# Reading a minibinder interface on a prophage protein

A phenylalanine, its ring projecting from a helix, is the landmark of the binding site on this target, a prophage protein from Gammaproteobacteria. The binder is a 65-residue minibinder with three helices. Every structure and binding effect described here, however plausible, is computed rather than measured.

Target sequence: MITPKEARQRTRTLVEHYINECECRDLTDIKHVLTALISMATQAIVATNGKETALQVLMNTFSHTAQHEVPYRMETTAEGNLNITVDRKH

Starting binder sequence: MSIISFFRRLLYEHPDWFDEEAESNERSLEELDAAIASGNGAEQLAKARRKAERVARKAFGGELL

The two are predicted to dock like this:
Amino acid sequence: MITPKEARQRTRTLVEHYINECECRDLTDIKHVLTALISMATQAIVATNGKETALQVLMNTFSHTAQHEVPYRMETTAEGNLNITVDRKH
Amino acid sequence: MSIISFFRRLLYEHPDWFDEEAESNERSLEELDAAIASGNGAEQLAKARRKAERVARKAFGGELL
């Protein structure tokens, strides 16, 4: 039996490997492959646990994402380049 | 910094940021399971919907509602 903590740990590894396997080269590639993952995982939840469970997950994810700031800053320079700064943990 | 390096850096330097959303969903599902067991599953889903509506109104200034 898998615990929620084990599921989180395995999912982190899975997402890293998935992005690497897809050979994502830019933000658009990452958007495409992760959108597909979200869509398929959602329908898998519908099929196994019902639509109400899937909706609960999606609504909670929406609320959490909208309320929490990211640990990075992203800006486009005057030259049109994307500049990303990842915040330090400490 | 390349896009892949950015994503890998987030995964390894900010694991808690990724875990916070997952943990929030774990708690939300525990609450749903408990509500279903008490015959209140529909009300719990409605509660989650109302929260999402409030959050959207605050985040977008009510323009989507």

Each design makes one mutation in the working design, meaning the best binder so far.

## Design 1

Binder Leu45, in helix 3, rests against target Glu52, Leu55, Gln56 and Met59. What does p.Leu45Lys do?

It is predicted to diminish binding relative to the start. Of those partners, lysine keeps only Glu52. A charged side chain probably suits the greasy Leu55 and Met59 poorly, even with an acid nearby.

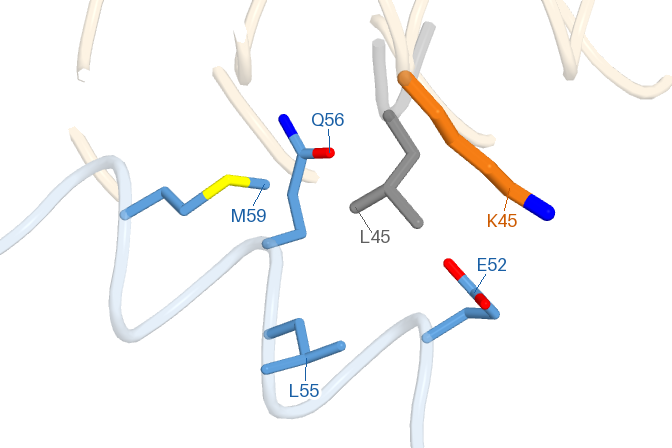
The mutation p.Leu45Lys, with the old side chain gray, the new one orange, and target Glu52, Leu55, Gln56 and Met59 blue. In every panel, a dashed line is a polar contact in that particular model; the description keeps to bonds found in a majority of the models.

## Design 2

In helix 3, binder Ala52 meets target Phe62. What happens when p.Ala52Gly removes its methyl group?

Predicted affinity is lower. Glycine only grazes target Phe62 and Ser63. The lost packing is a likely cause, and glycine's flexibility may also loosen the helix.

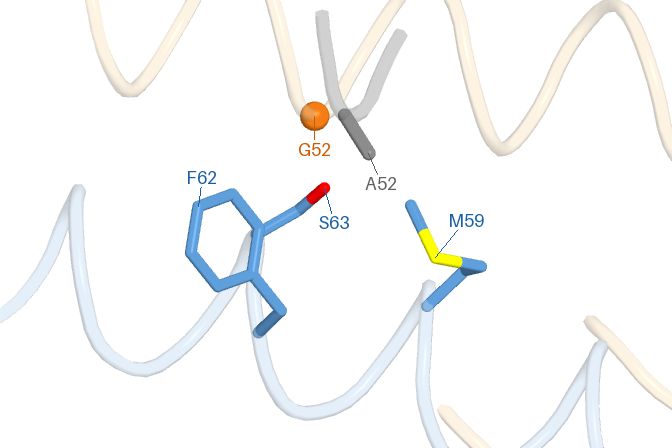
The mutation p.Ala52Gly beside target Met59, Phe62 and Ser63.

## Design 3

Binder Leu10, in helix 1, lies on target Pro71 and Tyr72. How does p.Leu10Gln fare?

This design is less likely to bind, by the model. The glutamine cannot be placed reliably, so its contacts offer no explanation, although a polar amide may be a poor partner for those rings.

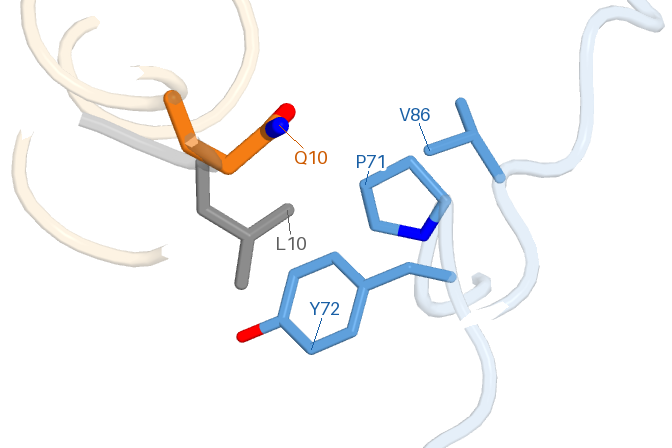
The mutation p.Leu10Gln near target Pro71, Tyr72 and Val86.

## Design 4

Binder Glu21, in helix 2, touches target Thr61 and His64 and hydrogen-bonds to the threonine. What follows from p.Glu21Ser?

Predicted binding is improved, and this becomes the working design. Serine keeps only the His64 contact, while binder Glu13 now reaches target Val86. Perhaps holding a charge here costs more than the hydrogen bond repays.

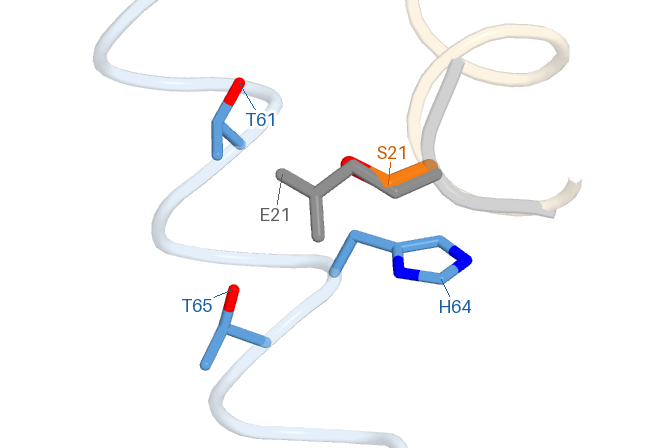
The mutation p.Glu21Ser with target Thr61, His64 and Thr65.

## Design 5

Binder Ala48, in helix 3, just brushes target Gln56 and Met59. Does p.Ala48Thr make a difference?

It is predicted to boost binding and joins Ser21 in the working design. Threonine packs against both residues and hydrogen-bonds to Gln56. Its methyl and hydroxyl groups seem to match this partly greasy, partly polar spot.

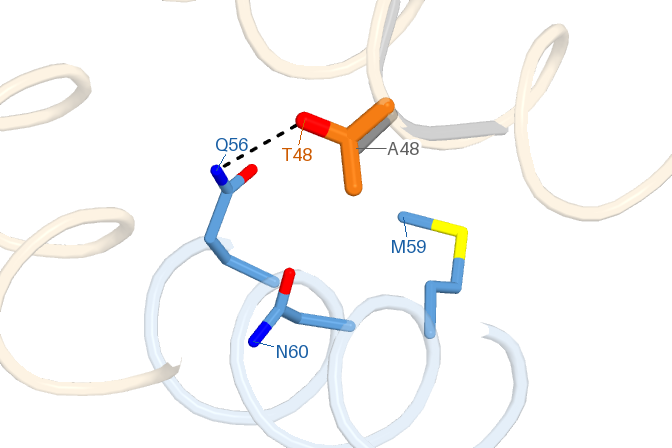
The mutation p.Ala48Thr beside target Gln56, Met59 and Asn60.

## Design 6

Binder Ser21 touches only His64 on the target. How does p.Ser21Leu compare?

It scores above the working design, so Leu21 is carried forward with Thr48. Leucine contacts both target Thr61 and His64, plausibly restoring the original glutamate's packing without its charge.

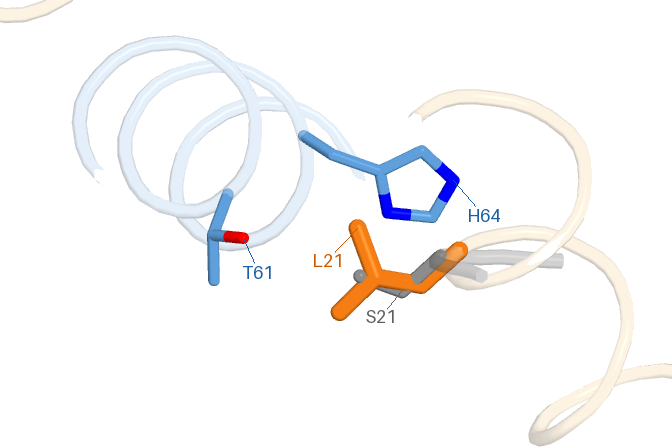
The mutation p.Ser21Leu with target Thr61 and His64.

## Design 7

Binder His14, in the loop after helix 1, contacts target Pro71 and Asp87 and hydrogen-bonds to the Asp87 backbone. What is the effect of p.His14Val?

Predicted binding is essentially unchanged, and histidine stays. Valine keeps Pro71 and trades Asp87 for target Val86, while contacts along binder helix 1 shift. Nonpolar packing may offset the missing hydrogen bond.

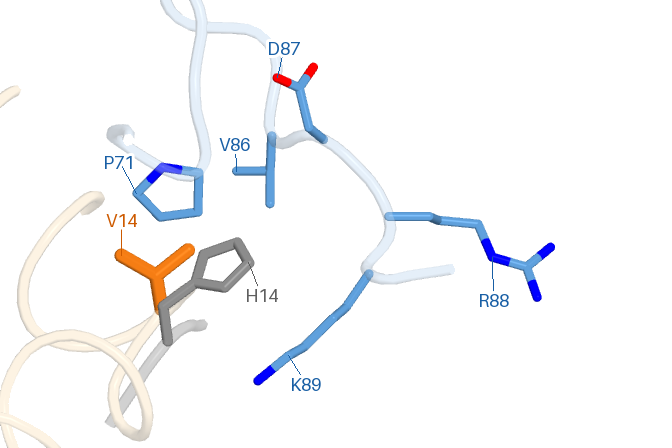
The mutation p.His14Val near target Pro71, Val86 and Asp87.

## Design 8

Near the start of helix 2, binder Trp17 leans on target Val70 and Pro71. What comes of p.Trp17Pro?

The design scores about level with the working design and is not adopted. Proline touches the same pair, suggesting that a large ring is unnecessary. Helices also tend to tolerate proline in their first turn.

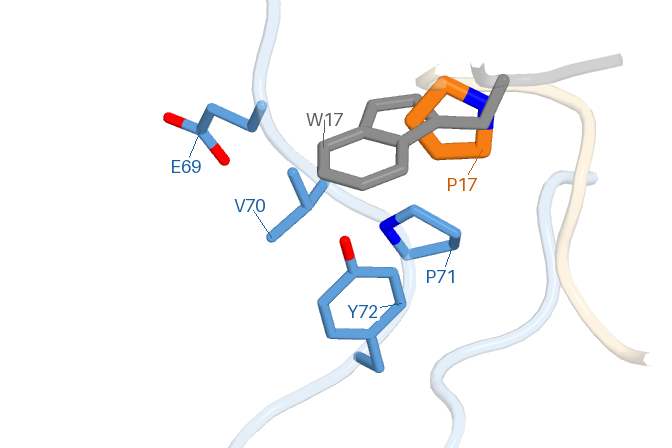
The mutation p.Trp17Pro beside target Val70, Pro71 and Tyr72.

## Design 9

Binder Ser28, in helix 2, touches target Asn60 and makes side-chain and backbone hydrogen bonds with target Gln56. How does p.Ser28Leu turn out?

Predicted binding is reduced. Leucine contacts both residues but forms neither bond, and binder Leu29 and Leu32 lose touch with Gln56. Added bulk apparently cannot replace a well-placed hydroxyl.

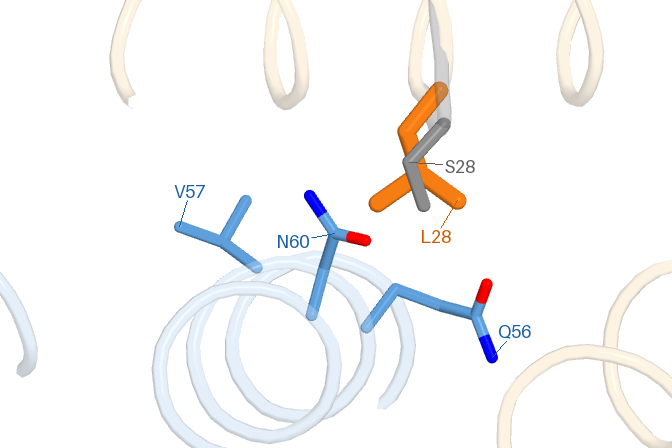
The mutation p.Ser28Leu with target Gln56, Val57 and Asn60.

## Design 10

In the working design, binder Leu10 sits against target Tyr72 and Val86. Does p.Leu10Val matter?

It scores below the working design. Valine retains Val86 but no longer reaches Tyr72. Together with the glutamine result, this suggests that the position needs both length and nonpolar character.

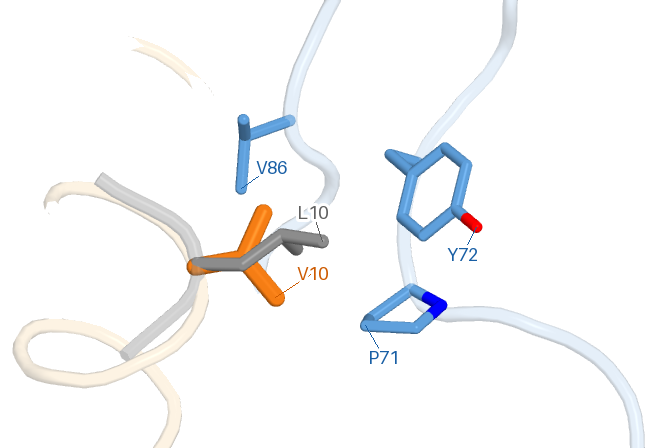
The mutation p.Leu10Val near target Pro71, Tyr72 and Val86.

## Design 11

Binder Ile3, early in helix 1, contacts target Asp26, Leu27 and Ile30. What does p.Ile3Val change?

Predicted affinity is about the same, and isoleucine remains. Valine holds those partners and adds target Arg25, so the smaller branched side chain seems sufficient here.

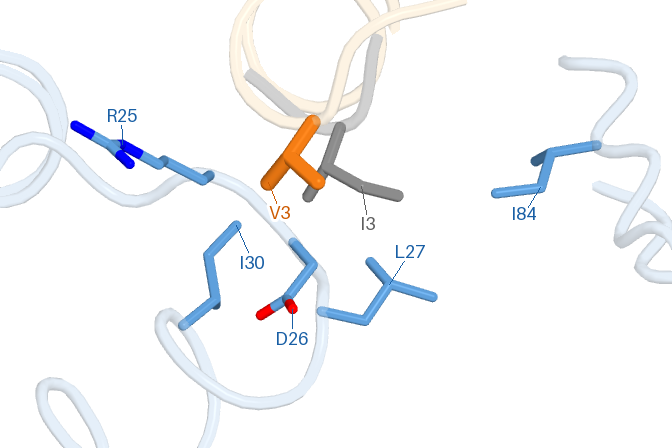
The mutation p.Ile3Val beside target Arg25, Asp26, Leu27 and Ile30.

## Design 12

Binder Ala59, late in helix 3, makes only glancing contact with target Ala66. How does p.Ala59Gly fare?

The design is about as likely to bind, by the model, and alanine is kept. Glycine has no consistent target partner, and binder Phe60 loses contact with target Phe62. This end of the helix may contribute little.

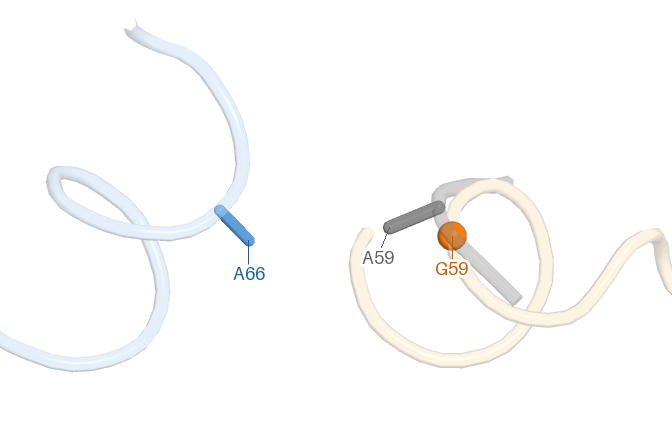
The mutation p.Ala59Gly with target Ala66.

## Design 13

Binder Trp17 still rests on target Val70 and Pro71. What happens with p.Trp17Met?

The mutation is predicted to diminish binding. Methionine touches target Pro71 and Tyr72, while binder Phe6 and Leu10 lose target Val86. A rigid ring, as in tryptophan or proline, may seat this region better than a flexible chain, though the contacts alone do not settle it.

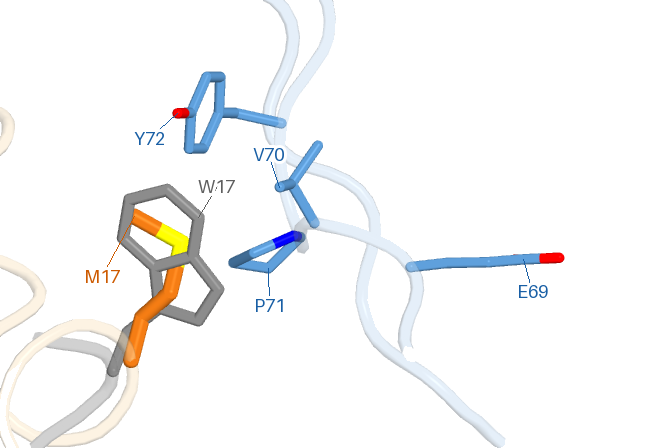
The mutation p.Trp17Met near target Val70, Pro71 and Tyr72.

## Design 14

Binder His14 spans target Pro71 and Asp87, bonding to the latter's backbone. How does p.His14Asn compare?

Predicted affinity is lower. Asparagine touches only Pro71, and binder Leu10 loses target Val86. Unlike valine, it gives up Asp87 without gaining a new partner, which probably explains the difference.

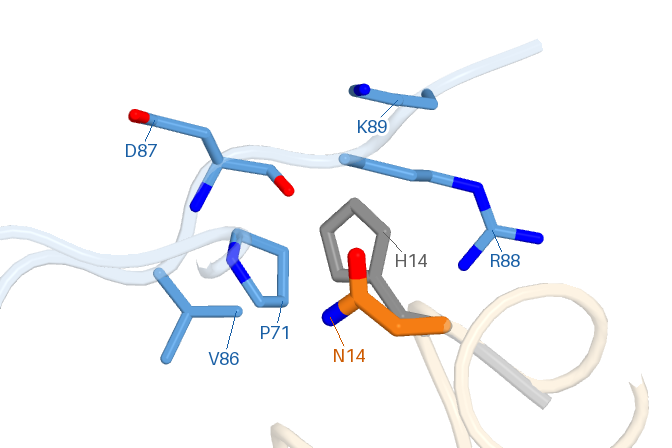
The mutation p.His14Asn beside target Pro71, Val86 and Asp87.

## Design 15

Binder Ala52 presents its methyl group to target Phe62. What does p.Ala52Ile bring?

This design is far less likely to bind, by the model. Isoleucine touches Phe62 and target Met59, but binder Leu45 and Arg49 both lose Met59, and binder Ser28 loses its backbone hydrogen bond with target Gln56. The branched side chain probably overfills a tight space and displaces its neighbors.

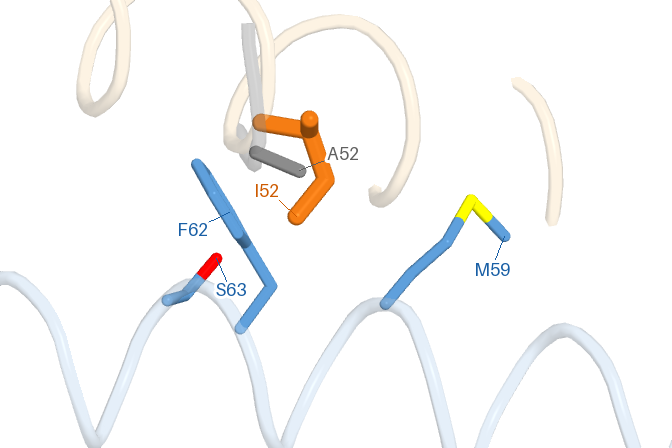
The mutation p.Ala52Ile with target Met59, Phe62 and Ser63.

## Design 16

With binder His14 still against target Pro71 and Asp87, what results from p.His14Leu?

Predicted binding is about unchanged, so the working design stands. Like valine, leucine contacts target Pro71 and Val86, supporting the idea that nonpolar packing can substitute for histidine's hydrogen bond.

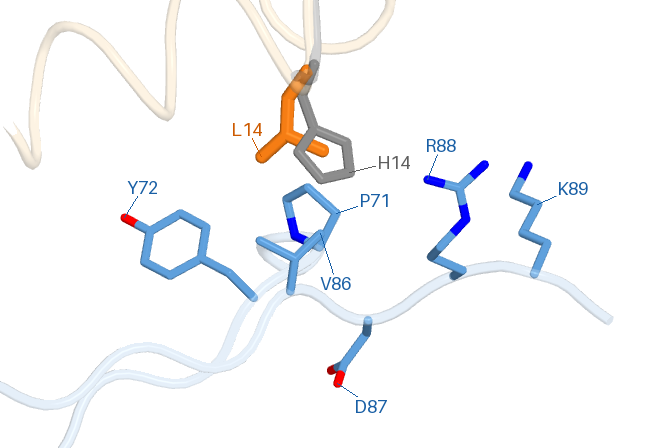
The mutation p.His14Leu near target Pro71, Val86 and Asp87.

## Design 17

Binder Ser28 hydrogen-bonds to target Gln56 and lies against target Asn60. What is the effect of p.Ser28Tyr?

Predicted binding is reduced. Tyrosine touches both and keeps the backbone bond, but the side-chain bond disappears, as does the salt bridge from binder Asp19 to target Arg8. Tyrosine's hydroxyl presumably sits too far out to replace serine's.

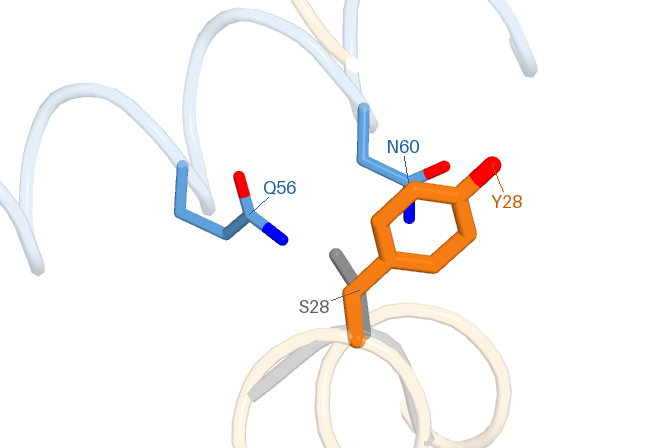
The mutation p.Ser28Tyr beside target Gln56 and Asn60.

## Design 18

Binder Leu32, in helix 2, touches target Gln56. Where does p.Leu32Val land?

It scores below the working design. Valine still touches Gln56, so its own contacts do not explain the drop. Binder Ser28 loses its backbone bond with Gln56, hinting that valine, a poorer helix former, shifts the local geometry.

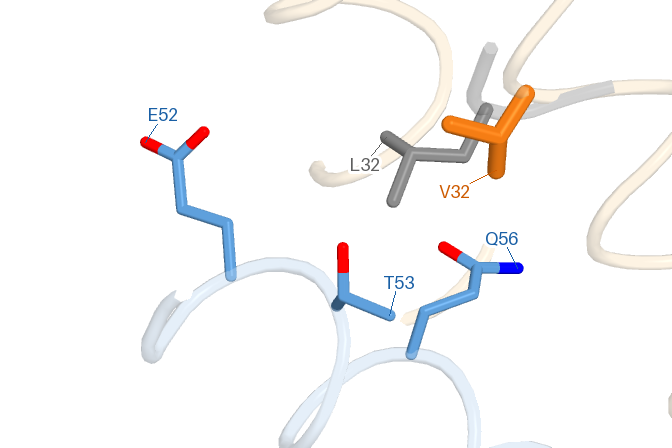
The mutation p.Leu32Val with target Glu52, Thr53 and Gln56.

## The resulting binder

Design 6 is the best overall. It differs from the start by p.Glu21Leu, reached by way of serine, and p.Ala48Thr, and its predicted affinity is far higher.

Final binder sequence: MSIISFFRRLLYEHPDWFDELAESNERSLEELDAAIASGNGAEQLAKTRRKAERVARKAFGGELL

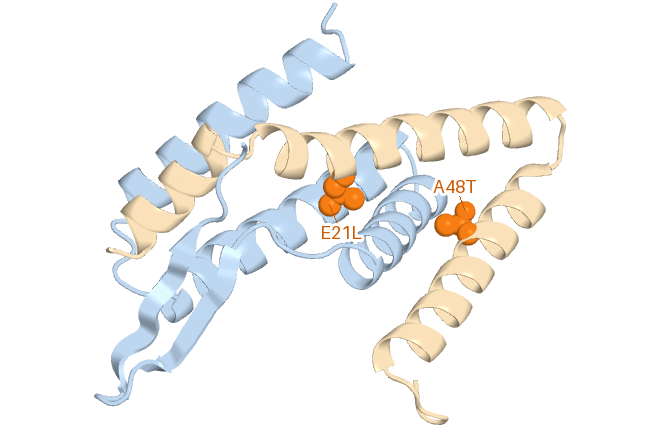
The whole final complex, with the target pale blue, the binder pale orange, and the side chains from p.Glu21Leu and p.Ala48Thr as orange spheres.

## What this target wants

The predictions favor a close fit along the target helix bearing Gln56, Met59 and Phe62. On the binder, that means nonpolar leucine at 21 and 45, leucine over valine at 32, and small hydroxyl side chains, Ser28 and Thr48, bonding to target Gln56. Facing target Phe62, binder position 52 does best with alanine.

Around target Pro71, Tyr72 and Val86, the model prefers a binder with leucine at 10, histidine or a branched nonpolar residue at 14, and tryptophan or proline at 17. The modelled interface also includes packing by binder Phe6 and Phe7 and salt bridges from binder Asp19, Glu23 and Glu26 to target Arg8, though no mutation tests these positions.

Binder positions 3 and 59 tolerate a small trim. The predictions argue against lysine at 45, glutamate at 21, a shorter or polar residue at 10, asparagine at 14, methionine at 17, bulk at 28, and glycine or, above all, isoleucine at 52.